Student: The target is the tail terminator protein: MTAPTVARVLDALAQHLHDQDVATFQPDGVYPATVTRPAVYFGQLHDKPDTAVSINHYWTDPDTFTTVGSPLMRIQLRWRGDLDPRTVHTLADHAFERLHTQTPGPWPGGLRPQWVQRILVAPIEPDSNGRWMRCDSYEIRLNPGAETP

The starting design is an 80-residue minibinder: MKLKLYTMRLYDKDDNLLDERKVVFIVTEKYPFAYEAMVKVAEKLFAEGAAMVEFSGGEEVETVDEDDTDVYNTEPYTKV

A model of the two together, with the target as the first chain:
């Protein structure tokens, strides 16, 4: 049994947000210029579409082991809305409602989070084009021995 | 180069406020948002026992009294 890779966790989270109607995820990262739900990116946001989220892993607890521990990871969600600051709050709040302390079902790809909690809240700030951004961090505890693909 | 002033609040797992203080992040054109520096600050606080960290504010200021306020560079992994 081995801990899931970071890439597998990121893909599963992106697809989970899609399945929960929080975001839209295309595995090839190609989106139309206008989307009804935020486009998912990993790493940096692209200039279009306007509403988007990037998912960034930034920490794995080194004291958790795949055979006996429950992997603990920290992920940053960076939301971009539009010129109305309420939009980015709605996007981030929608994710919070689906993620924070929810009883996890299986996530796509066979991942089984034990729990997910928001641990960092940053204030909104506009980007250079006036689109409001918000950044929240989440902590994810996974079940040990996540299933093999 | 800009100085951005925030209020930082730390909470325990029972949502009790542990600490509240002012912090300043130095932002640049390349790093116009303090988010990465905020993550680094929060990671240290989590290791020291905080369960949740909240930043609010972000108003630009011209000067700061460094004796009363921690100042952080937004370029990754450096404290001023």
């Amino acid at each position: 049994m081995t801990a899931p890779t970071v890439a597998r966790v990121l893909d599963a989270l992106a697809q989970h947000l899609h399945d929960q109607d929080v975001a839209t995820f295309q595995p090839d990262g190609v989106y139309p210029a206008t989307v009804t739900r935020p486009a998912v990116y990993f790493g940096q946001l692209h200039d279009k579409p306007d509403t988007a989220v990037s998912i960034n892993h930034y920490w794995t607890d080194p004291d958790t082991f795949t055979t006996v521990g429950s992997p603990l990871m920290r992920i940053q969600l960076r939301w971009r809305g539009d010129l109305d600051p309420r939009t980015v709050h709605t996007l981030a709040d929608h994710a919070f409602e689906r993620l924070h302390t929810q009883t996890p079902g299986p996530w796509p790809g066979g991942l089984r989070p034990q729990w997910v909690q928001r641990i960092l809240v940053a204030p909104i700030e506009p980007d250079s084009n006036g689109r409001w951004m918000r950044c929240d961090s989440y902590e994810i505890r996974l079940n040990p021995g996540a299933e093999t693909p | 180069m800009k100085l951005k002033l925030y209020t930082m609040r730390l909470y325990d797992k029972d949502d009790n406020l542990l600490d509240e203080r002012k912090v300043v992040f130095i932002v640049t054109e390349k790093y116009p948002f303090a988010y990465e520096a905020m993550v680094k600050v929060a990671e240290k606080l989590f290791a020291e026992g905080a369960a949740m960290v909240e930043f609010s504010g972000g108003e630009e200021v011209e000067t700061v009294d460094e004796d009363d306020t921690d100042v952080y560079n937004t370029e990754p992994y450096t404290k001023v």

Where do they meet?

Tutor: Mostly on the target's strands. The binder's third strand pairs with target Ile119 and Val121. Its first helix lies across target Tyr58, Arg74, Arg78 and Leu120, while its first strand and a loop reach target Glu125. All the structures and outcomes here are computed, and none has been checked by experiment. Each step mutates the baseline, the best design so far.

Student: Would you keep or drop tyrosine in place of the binder's Phe46?

Tutor: Keep it; predicted binding improves. This helix position still rests against target Arg74 and Ile119, and now also hydrogen-bonds to the Ile119 backbone. The added hydroxyl probably anchors the ring, outweighing lost contacts with target Leu120 and Val121 elsewhere. Tyr46 enters the baseline.

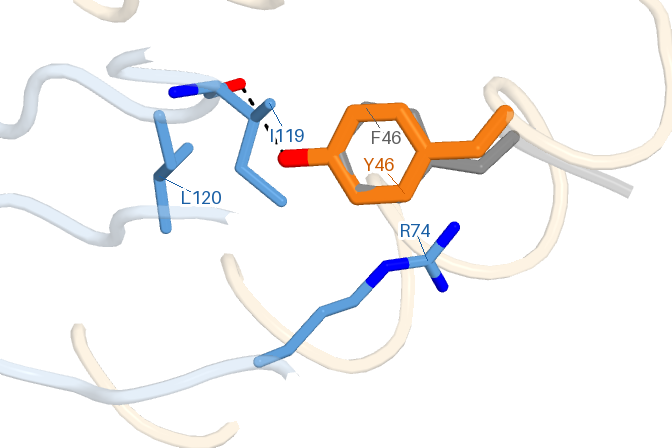
Tyrosine in place of Phe46 near target Arg74, Ile119 and Leu120, with the old side chain gray, the new one orange and target residues blue. The close-ups each come from a single predicted structure, whose polar contacts are dashed; the text counts only contacts that most of the models share.

Student: Does lysine in place of Tyr6 push predicted affinity up or down?

Tutor: Down. On the binder's first strand, Tyr6 lies against target Pro123 and hydrogen-bonds to Glu125. Lysine might seem a natural partner for that glutamate, but the binder adopts another pose, with Lys6 against target Trp115. The ring may help hold the original placement.

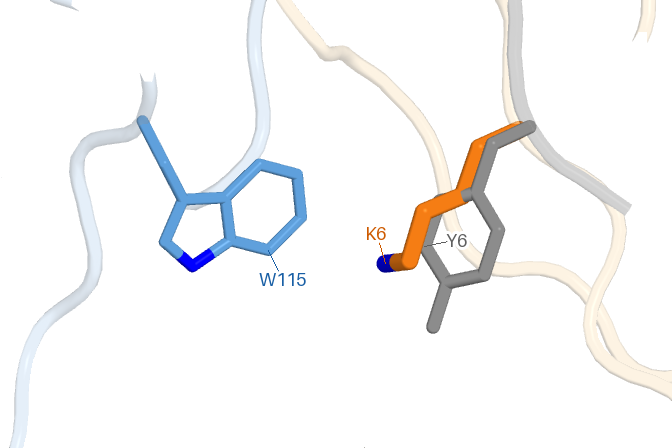
Lysine in place of Tyr6 near target Trp115, with the old binder overlaid on the new pose.

Student: Could valine in place of Phe33, with threonine in place of Tyr46, boost binding in the model?

Tutor: No, it likely reduces binding sharply, and no reliable pose emerges. The binder gives up a loop ring that touches target Glu125 and a helix ring that meets Arg74 and Ile119. Short, branched side chains may reach neither patch, but this step cannot divide the blame.

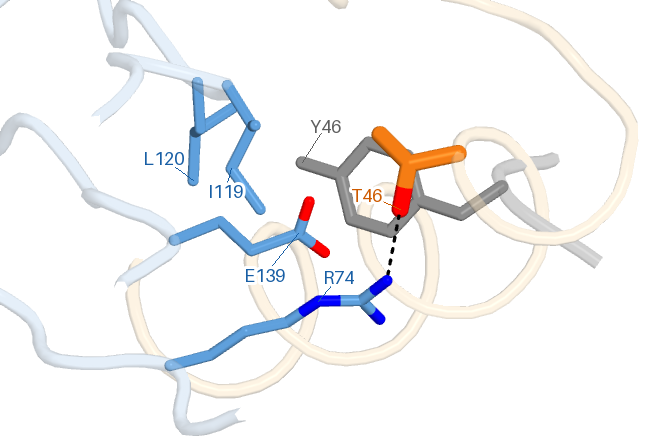
Threonine in place of Tyr46, with target Arg74, Ile119, Leu120 and Glu139.

Student: Suppose we have threonine in place of Phe55. Is it predicted to be a poorer binder?

Tutor: Yes, a poorer one. This third-strand position keeps its backbone hydrogen bond to target Val121, but trades contact with Leu120 for Pro123. The binder's helix gains some contacts, apparently too little to make up for the phenyl ring covering that leucine.

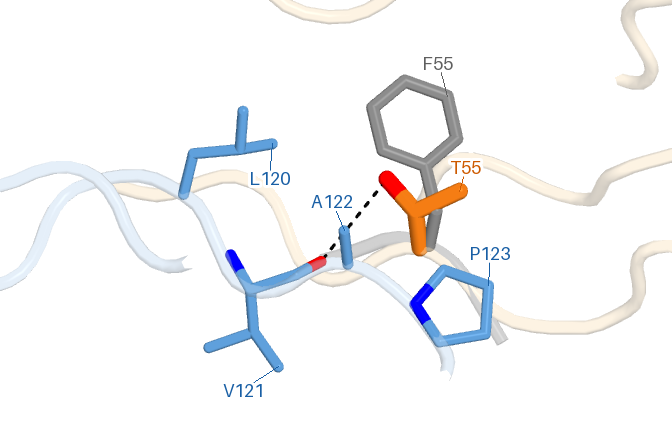
Threonine in place of Phe55, with target Leu120, Val121, Ala122 and Pro123.

Student: Is isoleucine in place of Lys4, with tyrosine in place of Val39, a predicted improvement on the baseline?

Tutor: No, a large setback. The first-strand salt bridge to target Glu125 disappears, and Ile4 finds no lasting partner. On the helix, Val39 touches target Tyr58, whereas Tyr39 meets Leu120, and the binder's Glu36 loses its salt bridge to target Arg78. Lost charge, added bulk or both could be responsible.

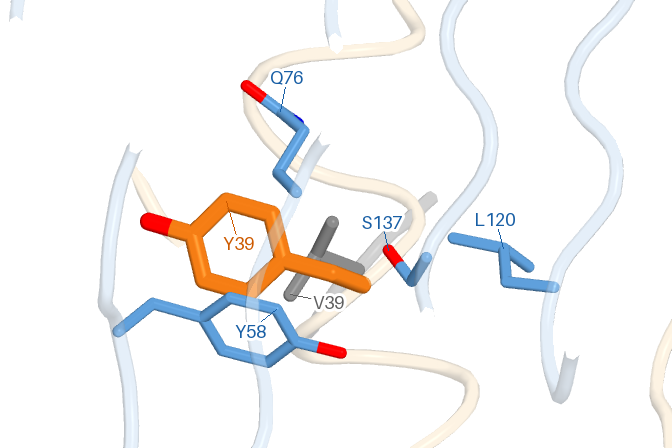
Tyrosine in place of Val39, with target Tyr58, Gln76, Leu120 and Ser137.

Student: Would you keep aspartate in place of Glu43?

Tutor: Drop it; predicted binding suffers. This helix position retains its salt bridge to target Arg74 but no longer lies along that side chain. The pose shifts, and the binder's Tyr6 and Tyr35 lose hydrogen bonds to target Glu125 and Met133. Perhaps the shorter acid pulls the binder out of position to reach the arginine.

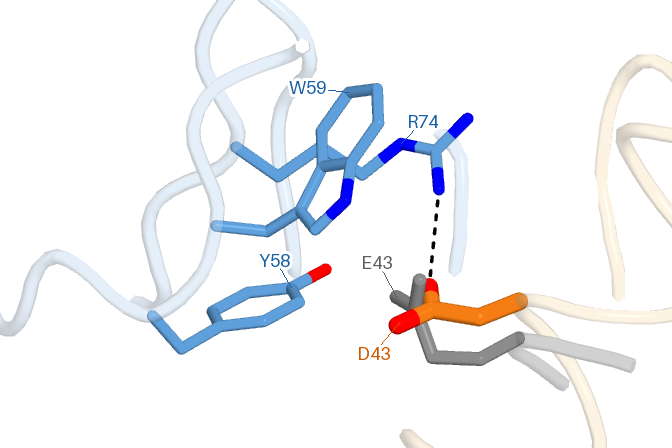
Aspartate in place of Glu43, with target Tyr58, Trp59 and Arg74.

Student: Which way does alanine in place of Glu43 move the computed affinity?

Tutor: Up. Alanine surrenders the salt bridge and only grazes target Arg74. The binder's Tyr35 gains contact with target Arg78, and its Met52 with Leu120, while other contacts fade. That exchange doesn't clearly explain the gain, though an exposed salt bridge can be worth little once the cost of shedding water is paid. The baseline now has Ala43 and Tyr46.

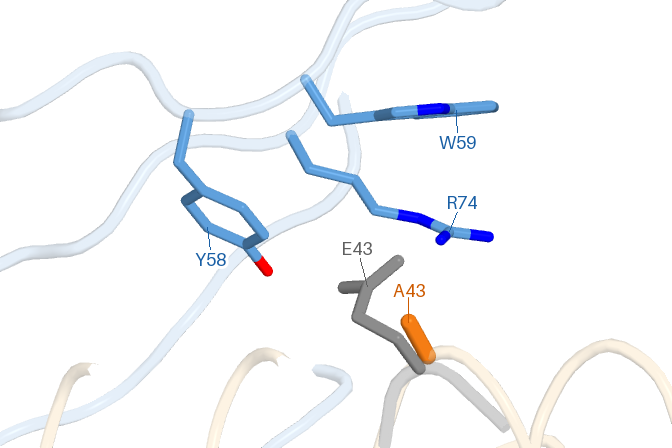
Alanine in place of Glu43, with target Tyr58, Trp59 and Arg74.

Student: Could isoleucine in place of Phe55 strengthen predicted binding?

Tutor: No, it likely weakens it greatly. The binder docks differently: position 55 leaves target Leu120 and Val121, pairs its backbone with Gln114, and rests against Gln114 and Trp115. Since threonine also does worse, I infer that the flat ring matters, and hydrophobicity alone is not enough.

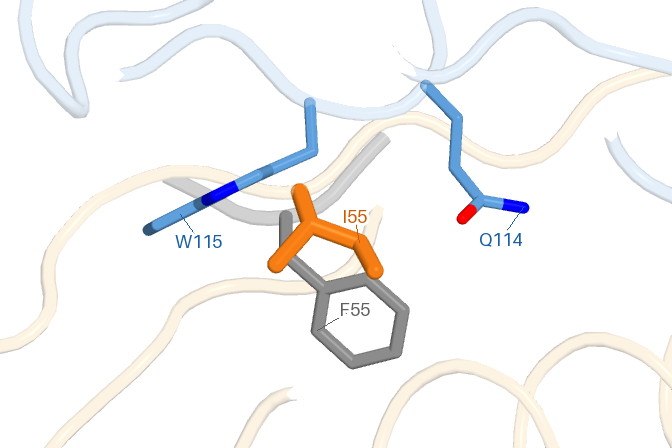
Isoleucine in place of Phe55 near target Gln114 and Trp115, with the old binder overlaid on the new pose.

Student: With methionine in place of Tyr46, would the modelled binder be poorer?

Tutor: Yes, far poorer. Methionine still touches target Arg74 and Ile119, but the backbone hydrogen bond goes, as does the contact between binder Met52 and target Leu120. A flexible chain seems a poor substitute for a rigid ring with a donor.

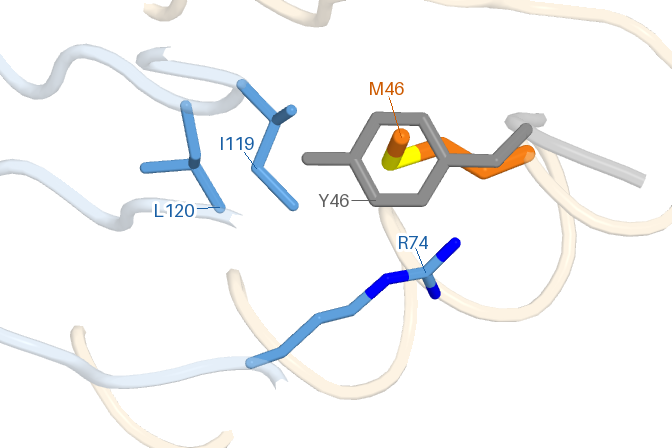
Methionine in place of Tyr46, with target Arg74, Ile119 and Leu120.

Student: Is aspartate in place of Glu36, with tryptophan in place of Tyr46, predicted to beat the baseline?

Tutor: Yes, it's an improvement. Asp36, on the helix, preserves the salt bridge to target Arg78. Trp46 keeps tyrosine's contacts, including the Ile119 hydrogen bond, and extends to target Tyr58 and Leu120. The helix also gains contacts with target Gln76 and Ala122. The broader ring is a plausible contributor, but neither mutation is tried alone, so neither gets sole credit. Both join Ala43 in the baseline.

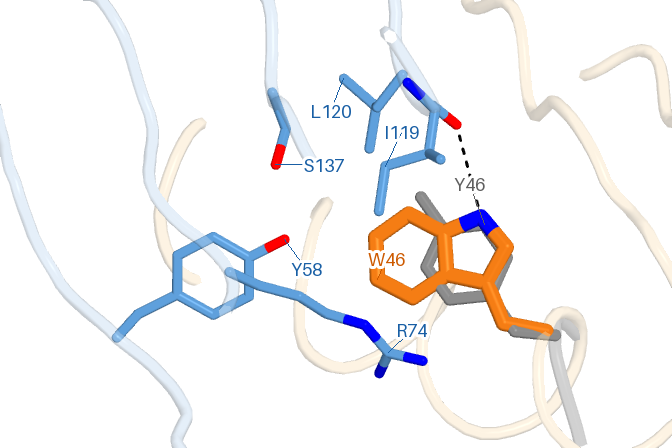
Tryptophan in place of Tyr46, with target Tyr58, Arg74, Ile119, Leu120 and Ser137.

Student: Keep or drop lysine in place of Tyr35, with tyrosine in place of Phe55?

Tutor: Drop them; predicted binding suffers badly. Tyr35, on the helix, nestles against target Arg78, Ala122 and Cys135 and makes a backbone hydrogen bond with Gln76. The variant sits in another pose, with Lys35 forming a salt bridge to target Glu139, and Tyr55 leaving Leu120 and Val121 for Gln114 and Trp115. Either mutation could drive the move.

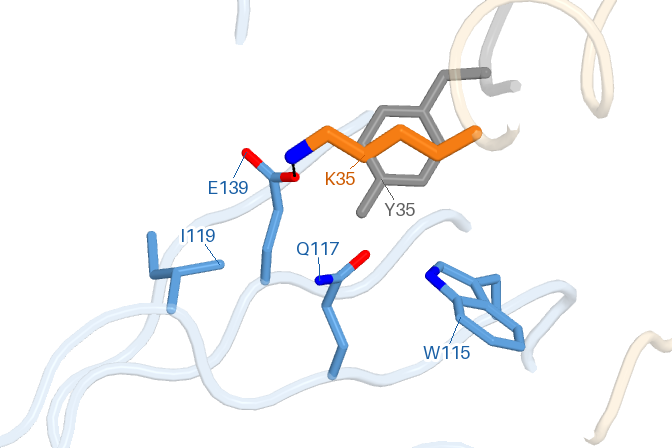
Lysine in place of Tyr35 near target Trp115, Gln117, Ile119 and Glu139, with the old binder overlaid on the new pose.

Student: Does serine in place of Trp46 send predicted affinity up or down?

Tutor: Far down. Serine makes no lasting contact where tryptophan spans target Tyr58, Arg74, Ile119 and Leu120, and binder Met52 loses Leu120 too. Serine has a hydroxyl, like tyrosine, but is presumably too short to deliver it to the target's backbone.

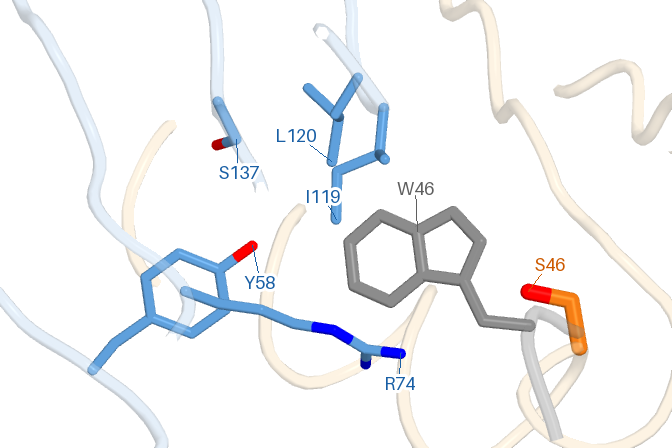
Serine in place of Trp46, with target Tyr58, Arg74, Ile119, Leu120 and Ser137.

Student: Could histidine in place of Tyr6, with tyrosine in place of Asp36, boost modelled binding?

Tutor: No, it likely cuts it steeply. The pose changes, and His6 lies against target Trp115 instead of Pro123 and Glu125. Tyr36 has no steady partner, so the salt bridge to target Arg78 is gone. The move resembles the one with Lys6, which casts suspicion on position 6 without clearing position 36.

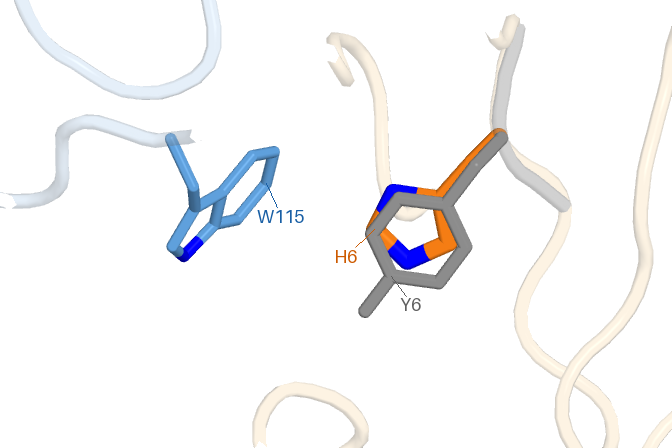
Histidine in place of Tyr6 near target Trp115, with the old binder overlaid on the new pose.

Student: Suppose there is leucine in place of Trp46. Does the model make it a poorer binder?

Tutor: Yes, much poorer. Leucine touches target Arg74 and Ile119 but misses Tyr58 and Leu120, and its side chain cannot hydrogen-bond. Contacts along the binder's helix also rearrange. As with methionine, a nonpolar chain appears unable to do the work of a large ring and its donor.

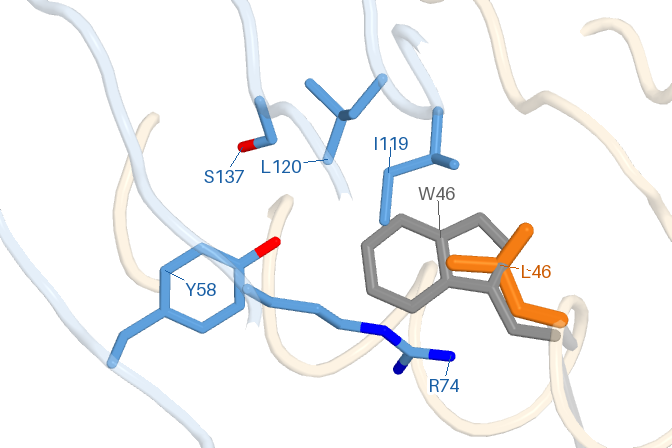
Leucine in place of Trp46, with target Tyr58, Arg74, Ile119, Leu120 and Ser137.

Student: Is aspartate in place of Glu54 a predicted improvement on the baseline?

Tutor: No, a setback. Either acid only brushes target Val121, so the contacts don't explain it. Aspartate is generally less suited to strands and might unsettle the binder's pairing strand, but that is conjecture.

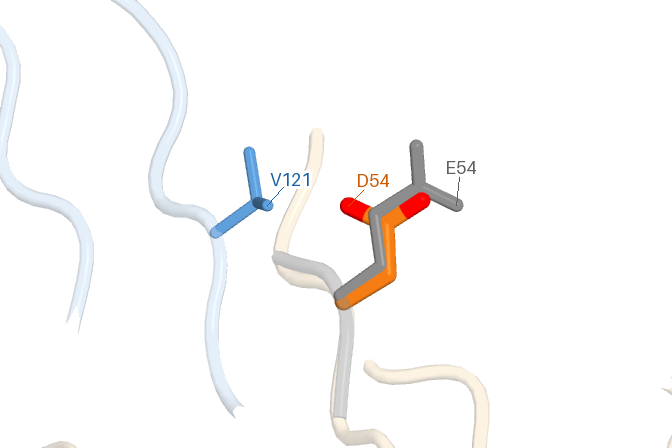
Aspartate in place of Glu54, with target Val121.

Student: Would you keep glycine in place of Phe33?

Tutor: Drop it; predicted binding suffers greatly. In this baseline, the loop's phenylalanine covers target Glu125, Pro126, Asp127 and Met133, while glycine scarcely reaches Glu125. The binder's Tyr6 and Tyr35 lose contacts too, suggesting that the ring steadies this whole end of the interface. Glycine may also loosen the loop.

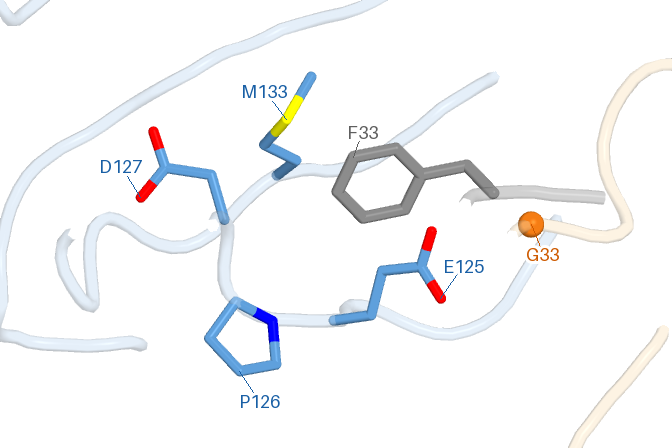
Glycine in place of Phe33, with target Glu125, Pro126, Asp127 and Met133.

Student: Does glutamate in place of Tyr35 raise or lower computed affinity?

Tutor: It lowers it a great deal. Glu35 forms a salt bridge with target Arg78 and still touches Cys135, but loses Ala122 and the hydrogen bond with Gln76. The binder's Phe33 also slips off target Pro126 and Asp127. A charge pair apparently cannot replace the ring's fit.

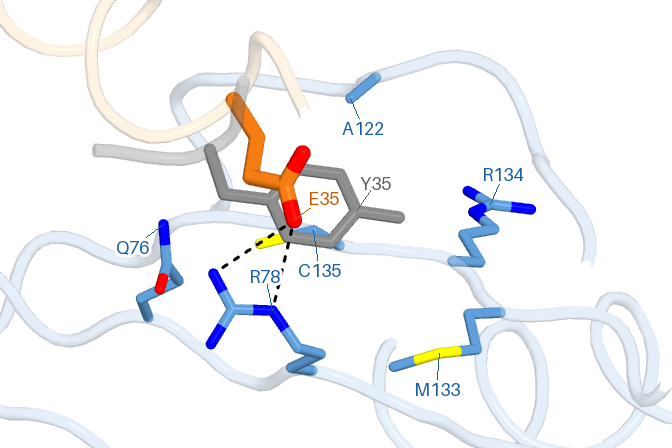
Glutamate in place of Tyr35, with target Gln76, Arg78, Ala122, Met133, Arg134 and Cys135.

Student: Which design comes out best overall?

Tutor: The one carrying Asp36, Ala43 and Trp46. It has a confidently modelled interface and is predicted to bind far better than the starting design.

Its sequence is: MKLKLYTMRLYDKDDNLLDERKVVFIVTEKYPFAYDAMVKVAAKLWAEGAAMVEFSGGEEVETVDEDDTDVYNTEPYTKV

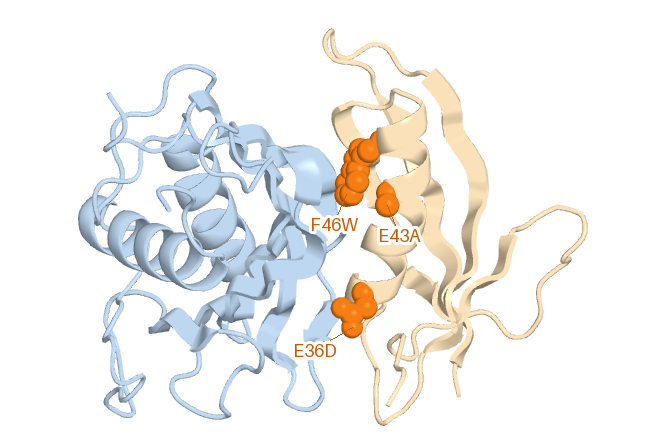
The whole final complex, with the target pale blue, the binder pale orange and side chains that differ from the start as orange spheres.

Student: So what does this target want from a binder?

Tutor: The predictions favor a paired strand supported by aromatic side chains. Binder Val53 and Phe55 make the backbone bonds to target Ile119 and Val121, with Met52 alongside and the Phe55 ring on Leu120. Position 46 favors a large ring that can donate a hydrogen bond to the target's Ile119 backbone: tyrosine, or tryptophan as seen with Asp36. At the other end, binder Phe33 covers the target around Glu125 and Met133, Tyr35 fits against Arg78, Ala122 and Cys135, and Tyr6 meets Pro123 and Glu125.

The best design also has an acid at 36 facing target Arg78, Lys4 facing Glu125, and a compact Val39 against Tyr58 and Gln76, though these positions are only mutated alongside others. Alanine is favored over either acid at 43, and glutamate over aspartate at 54. Above all, the predictions favor keeping the rings: avoid trading them for small, aliphatic or charged side chains, even when a new salt bridge is on offer.